Shaping a nanobody against a bacterial DUF1508 protein

Our target is a bacterial protein containing a DUF1508 domain. Its sequence, possibly just one domain of the protein: MEKSKKIIDYKDHTIEITPQEDRCSLFAVTIFNKEGKEVKYSSRAGKNETVAFENAKKMIDFDIEYEK

Our starting nanobody: QVQLQESGGGLVQAGGSLRLSCAASGGTSSIARMAWFRQAPGKAREFAAGIYVGIGSTDYEDSVKGRFTISRDNAKNTMYLQMNSLKPEDTAVYYCAAKRWGDSDSDNWKDVGDYWGKGTQVTVSS

This is the structural model for those sequences.
Amino acid sequence: MEKSKKIIDYKDHTIEITPQEDRCSLFAVTIFNKEGKEVKYSSRAGKNETVAFENAKKMIDFDIEYEK
Amino acid sequence: QVQLQESGGGLVQAGGSLRLSCAASGGTSSIARMAWFRQAPGKAREFAAGIYVGIGSTDYEDSVKGRFTISRDNAKNTMYLQMNSLKPEDTAVYYCAAKRWGDSDSDNWKDVGDYWGKGTQVTVSS
């Protein structure tokens, strides 16, 4: 069966990892804040779920540090 | 401290419907996910349906897909489970559960267990 979106909690954010069937990066990430508003997006997040998740965490970590 | 209160359980004939409610109070802005679990007689408590509070996305255990619908009213801080086409095997105590926002990664509904309600009995007769 094909996998659907994967959703993971991380540091007051929700990460949505989306498989893509085109010839670009295989996975995209969308990052939402606690209120459900999209705050970041990358269509080139990684070749597998693990890489995409690690990149999403980096994006969140950078945003938290920058906003201090 | 978050408190969860279920209501809406009862006795219903097979093929019937019930709507369960779970009212959340106290510190509700800290809740990331909410879920319904159920425990049938002699069985382990199992995930039935869940909702991500912020984005509103939902997920269901295979045996209830298409029959149960989870939803949430943000203004009332209340989660609902609309249960249609009920079967005797749906007989269980239904528990409301919630998980806080935090540093830990989580993609598993079994991790939704920081807060629990007391449960409400649903009995489906033949």

The site takes in strands and loops from the target's Lys6 to Glu16 and Phe32 to Gly36, plus Phe53 on a helix. Every structure and outcome here is computed, not measured. Numbering is sequential along each chain, not by an antibody scheme. Mutations are always the nanobody's, and the residues they touch are the target's. Each design builds on the best so far, our working design.

1. We begin with R33K/S106L. Arg33, in CDR1, forms a salt bridge with Asp9, and Ser106, in CDR3, shares a backbone hydrogen bond with it. We'd expect weaker binding than at the start. No reliable complex emerges, perhaps because both links to Asp9 are disturbed, so we keep the starting design.

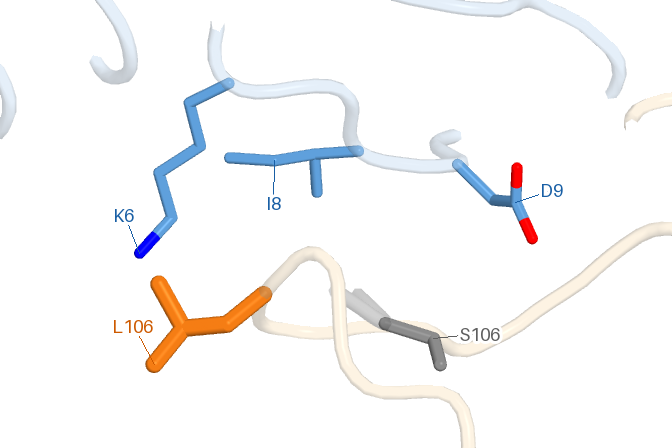
S106L overlaid on the earlier pose, with the old side chain gray, the new one orange, and the target's Lys6, Ile8 and Asp9 blue. Only one of the repeated predictions is pictured each time, with dashes for its possible hydrogen bonds; a bond that most other predictions lack is treated as absent in the text.

2. Next comes Y52I/G54S/W101Y. In CDR2, Tyr52 rests against Ile7 and Gly54 grazes the Lys34 loop; in CDR3, Trp101 covers Asp12, His13 and Lys34. Predicted binding rises, and this becomes the working design. Ile52 keeps Ile7, Ser54 hydrogen-bonds to Thr14 and touches Lys34, and Tyr101 adds Asp9. Ala32 also reaches Asp9 and Arg33 bonds to Ile7's backbone, though Ser106 loses its backbone bond. The new polar contacts may help, but we can't credit any one mutation.

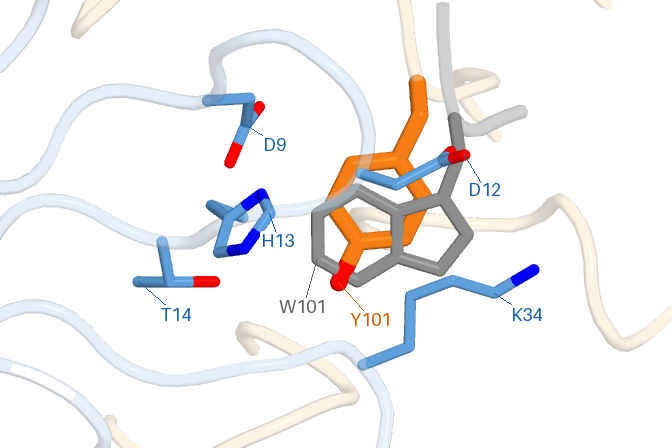
W101Y among the target's Asp9, Asp12, His13, Thr14 and Lys34.

3. Let's talk about S54E/D105I. Ser54 bonds to Thr14, while Asp105, in CDR3, lies against Phe53. The pair badly hurts predicted binding, and the nanobody can't be placed with confidence. Glutamate may be too long for serine's spot, though either mutation could be responsible.

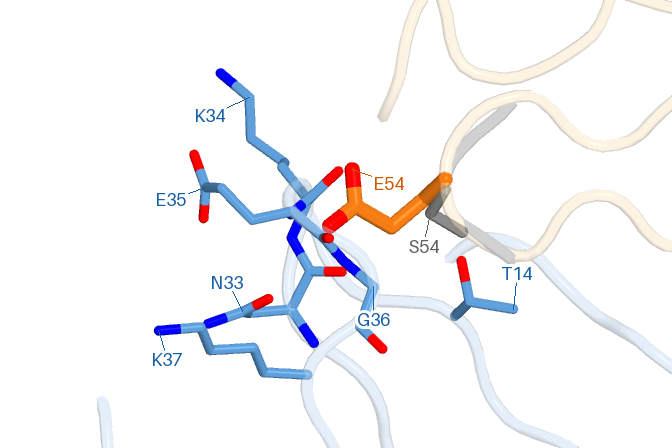
S54E overlaid on the earlier pose, near the target's Thr14, Lys34 and Glu35.

4. G102P changes a CDR3 glycine whose backbone hydrogen-bonds to Lys11's. Modelled recognition is far poorer than in the working design, with no dependable pose. Proline lacks an amide hydrogen and restricts the backbone, and either could spoil that pairing.

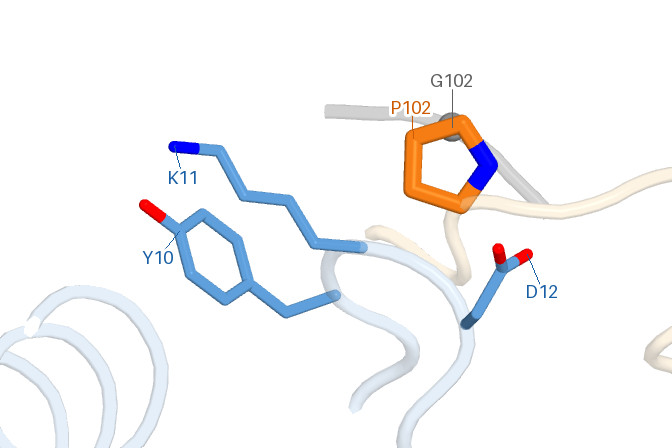
G102P overlaid on the earlier pose, beside the target's Tyr10, Lys11 and Asp12.

5. In A32K/I52F/D103E, the old residues touch Asp9, Ile7 and, faintly, Lys11, respectively. These mutations are predicted to make the nanobody bind much worse. The docking is uncertain; all three side chains grow, so crowding is plausible.

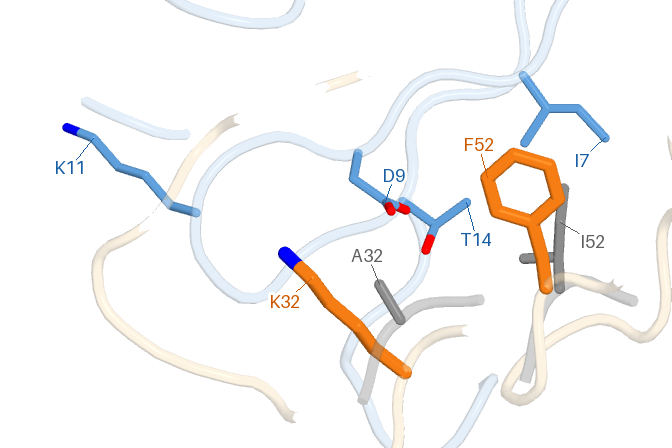
I52F and A32K with the target's Ile7, Asp9, Lys11 and Thr14.

6. Now S106R, where the serine currently just brushes Ile8. It seems to hurt binding severely in the prediction, leaving no trustworthy complex. That faint contact explains little, but a long, charged side chain may not fit so close to the target's strand.

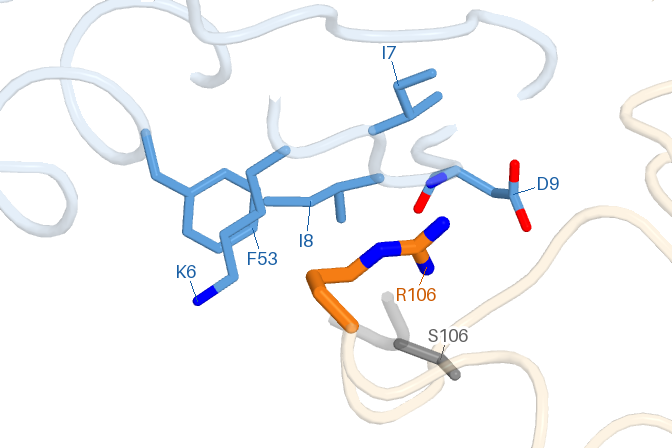
S106R overlaid on the earlier pose, near the target's Ile8, Asp9 and Phe53.

7. Consider A32L/I55L/D105K. Ala32 meets Asp9, Ile55 in CDR2 lies across Ile7 and Phe32, and Asp105 meets Phe53. We'd expect far weaker binding than the working design's. With no settled pose, we can't separate added bulk, altered branching and reversed charge.

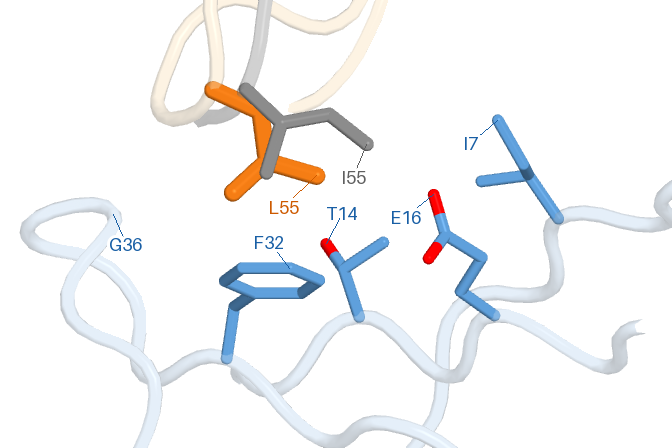
I55L near the target's Ile7, Thr14 and Phe32.

8. We try A32S/I52L/I55T, replacing the alanine against Asp9 and both isoleucines against Ile7. Modelled binding drops sharply, and the placement is unreliable. Reshaping the cover over that hydrophobic spot, and making it more polar, may be the cost.

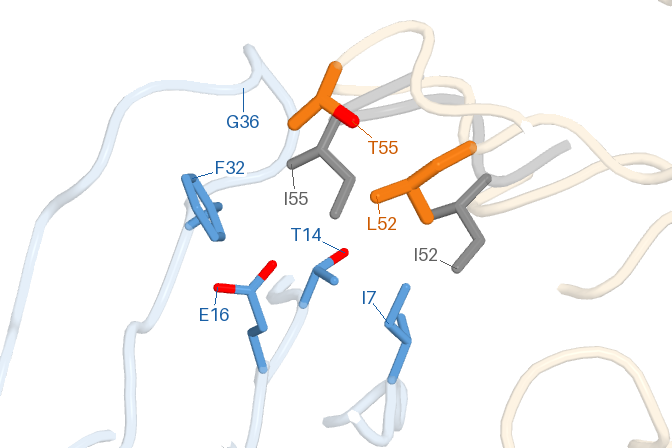
I55T and I52L around the target's Ile7 and Phe32.

9. Let's turn to Y101H/S106I. Tyr101 spans Asp9, Asp12, His13 and Lys34, while Ser106 skims Ile8. Predicted binding suffers greatly, and no convincing complex forms. Histidine may cover too little, or isoleucine may crowd the strand.

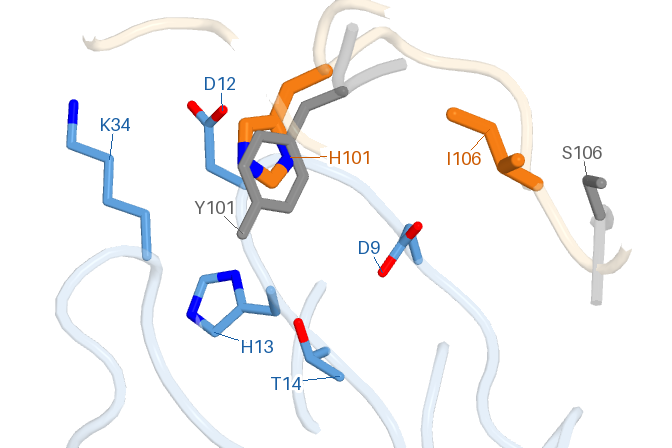
Y101H and S106I with the target's Asp9, Asp12, His13 and Lys34.

10. A32Y/I55K alters the residues against Asp9 and against Ile7 and Phe32. Computed recognition is much poorer than in the working design, and the pose is doubtful. A charge on a hydrophobic patch and a ring in alanine's space are both plausible causes.

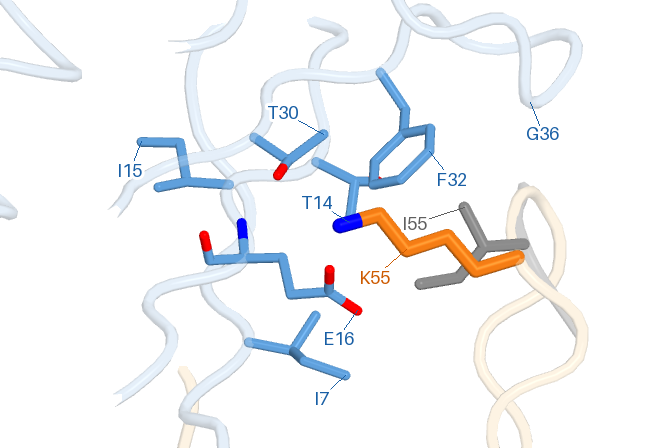
I55K overlaid on the earlier pose, near the target's Ile7, Glu16 and Phe32.

11. On to S57V/D107S. Ser57, in CDR2, hardly reaches Ile7; Asp107, in CDR3, lies against Lys6 and forms a salt bridge with it. The pair makes the nanobody bind better in the model, and we carry both forward. Val57 now rests on Ile7, Ser107 on Ile8, and Ile55 also reaches Thr14. Added packing may outweigh the lost salt bridge.

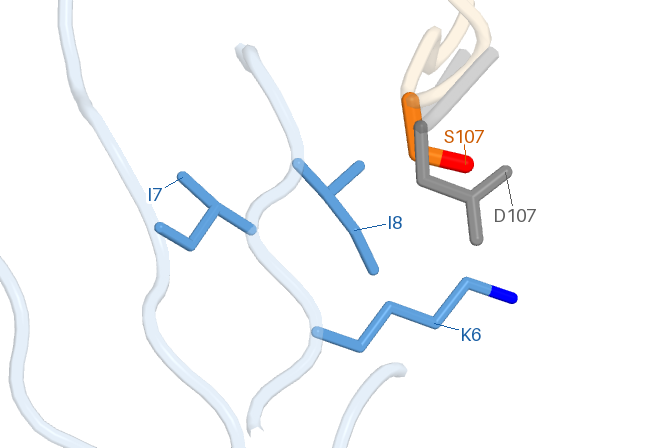
D107S beside the target's Lys6, Ile7 and Ile8.

12. S54I replaces the serine that bonds to Thr14 and touches Lys34. It seems to hurt predicted binding considerably. Ile54 touches Thr14, Phe32 and Gly36, and Tyr101 gains a hydrogen bond to Thr14. But serine's bond is gone, Ile55 loses Thr14 and Val57 loses Ile7, suggesting that bulk here dislodges CDR2.

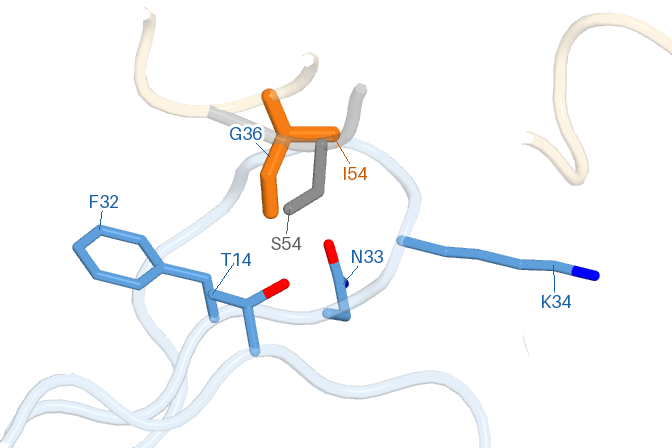
S54I among the target's Thr14, Phe32, Lys34 and Gly36.

13. Take R33A/I55Y/Y101W. Arg33 holds Asp9 and Ile7's backbone, Ile55 covers Ile7, Thr14 and Phe32, and Tyr101 spans Asp9, Asp12, His13 and Lys34. We'd expect much weaker binding than the working design's. No credible pose emerges. The starting design accommodates tryptophan, so suspicion leans toward the other two mutations.

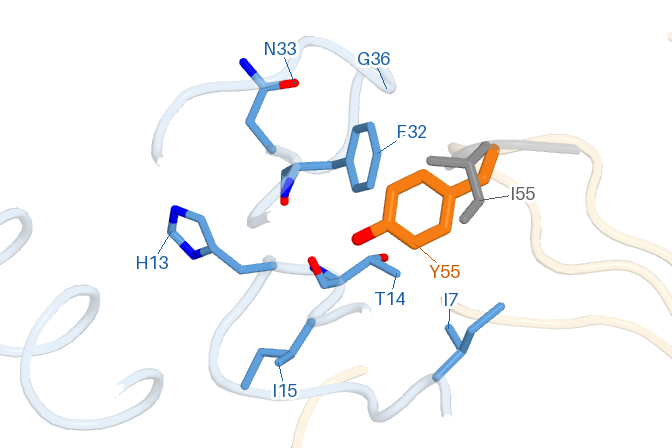
I55Y overlaid on the earlier pose, near the target's Ile7, Thr14 and Phe32.

14. We try D105A, at the aspartate against Phe53. Modelled binding rises, giving us a new working design. Ala105 keeps the Phe53 contact, and Tyr101 gains a hydrogen bond to Thr14. A small nonpolar side chain probably suits the aromatic ring better than a carboxylate, which prefers water.

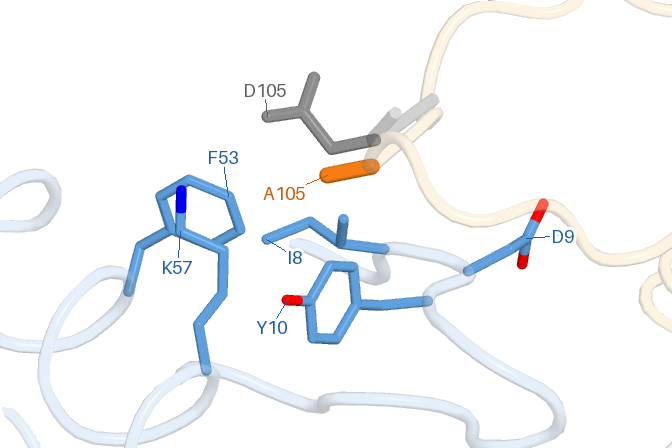
D105A near the target's Ile8, Tyr10 and Phe53.

15. Let's look at I55F/S106A. Ile55 covers Ile7, Thr14 and Phe32, and by now Ser106 has regained its backbone bond to Asp9. The pair does great harm to predicted binding, leaving the complex uncertain. The ring may be too large, or serine's hydroxyl may help shape CDR3.

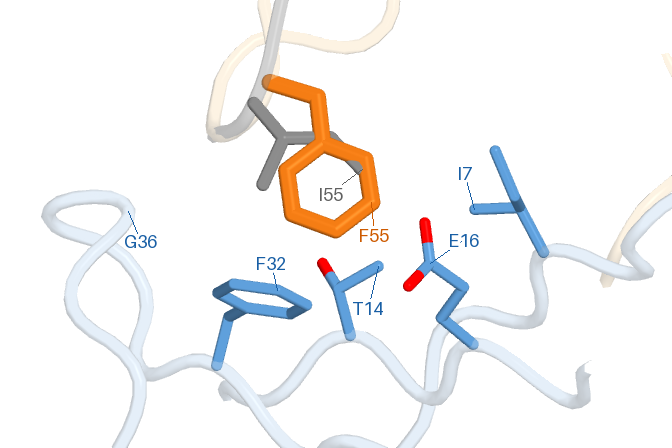
I55F near the target's Ile7, Thr14 and Phe32.

16. In S54Y/G102S/D103E, Ser54 starts out bonded to Thr14, Gly102 bonded to Lys11's backbone, and Asp103 against Lys11. Predicted recognition is far poorer than in the working design. Both Lys11 contacts survive, but Tyr54 lies against Lys34 and Glu35, and neither it nor Ile55 holds Thr14. That points to bulk at 54, without isolating it.

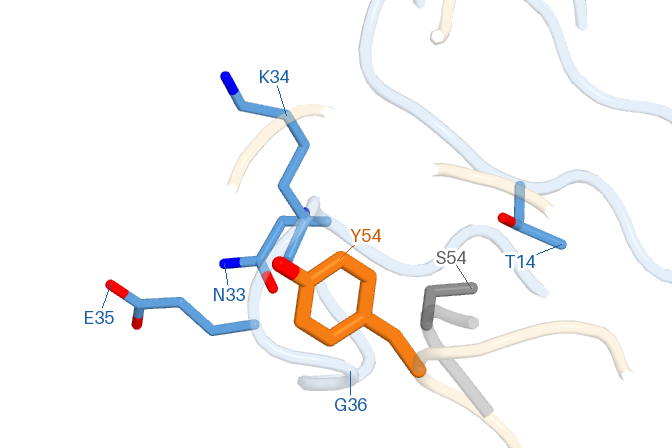
S54Y near the target's Thr14, Lys34 and Glu35.

17. R33N/Y101N changes two residues that touch Asp9, Arg33 by a salt bridge and Tyr101 while also bonding to Thr14. This makes the nanobody bind much worse in the model, with no secure placement. Asparagine probably replaces neither arginine's charge and reach nor tyrosine's broad ring.

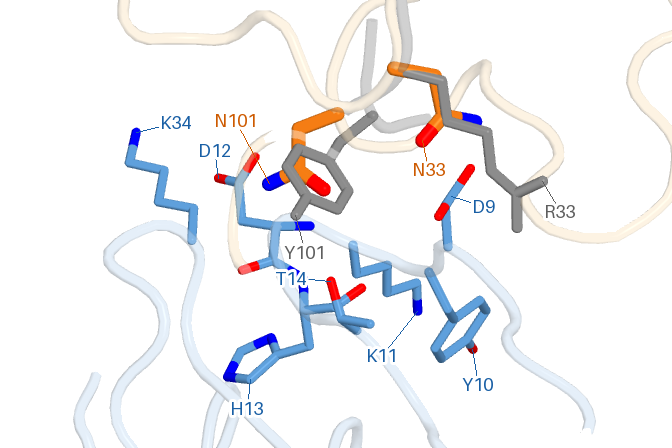
Y101N and R33N overlaid on the earlier pose, near the target's Asp9, His13 and Thr14.

18. Now S29D/A32K/S106N. Ser29, in CDR1, grazes Lys34, Ala32 touches Asp9, and Ser106 pairs with Asp9's backbone. Predicted binding seems to suffer heavily, and the pose is unresolved. The new charges look complementary to the target's, but there may be no room around Asp9.

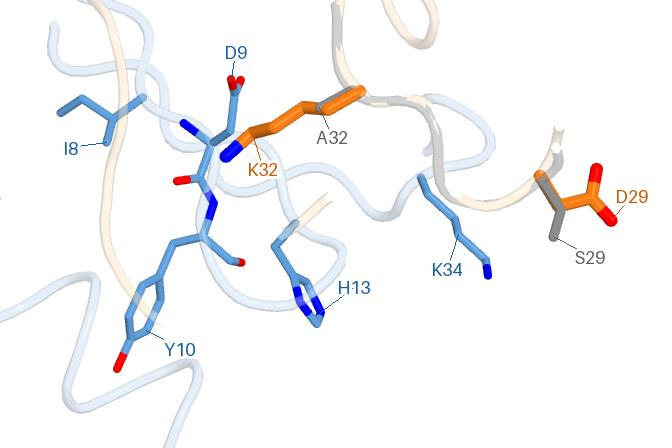
A32K and S29D overlaid on the earlier pose, near the target's Asp9 and Lys34.

The best overall is design 14, carrying Y52I/G54S/S57V/W101Y/D105A/D107S. It is predicted to bind far better than the start, with a confidently modelled interface.

Its sequence: QVQLQESGGGLVQAGGSLRLSCAASGGTSSIARMAWFRQAPGKAREFAAGIIVSIGVTDYEDSVKGRFTISRDNAKNTMYLQMNSLKPEDTAVYYCAAKRYGDSASSNWKDVGDYWGKGTQVTVSS

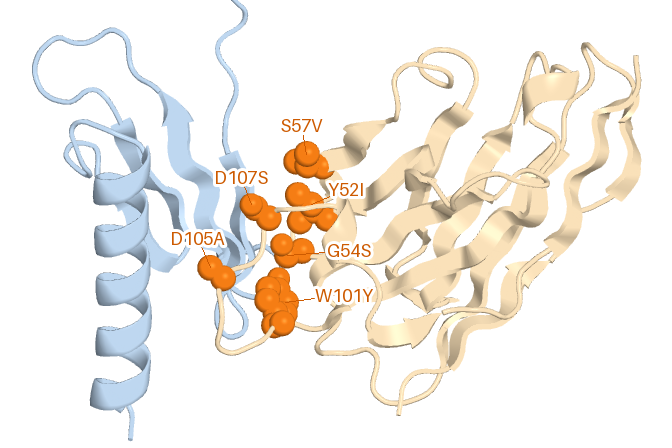
The whole final complex, target pale blue and nanobody pale orange, with side chains that differ from the start as orange spheres.

So what does this target want? The predictions favor aliphatic side chains at nanobody positions 52, 55 and 57, covering the target's Ile7, with Ile55 reaching Phe32. They favor Arg33 and a small Ala32 at the target's Asp9, a small hydrogen-bonding Ser54 at Thr14, and Tyr101 spread over the Asp12 and Lys34 loops. In CDR3, Gly102 and Ser106 pair with the target's backbone and a small, uncharged Ala105 meets Phe53, while the salt bridge to Lys6 appears dispensable.

The clearest things to avoid, each tested alone, are isoleucine at 54, proline at 102 and arginine at 106. Every design replacing the nanobody's Ala32, Arg33 or Ile55 also fares worse in the predictions, but always with other mutations present, so those preferences are less certain.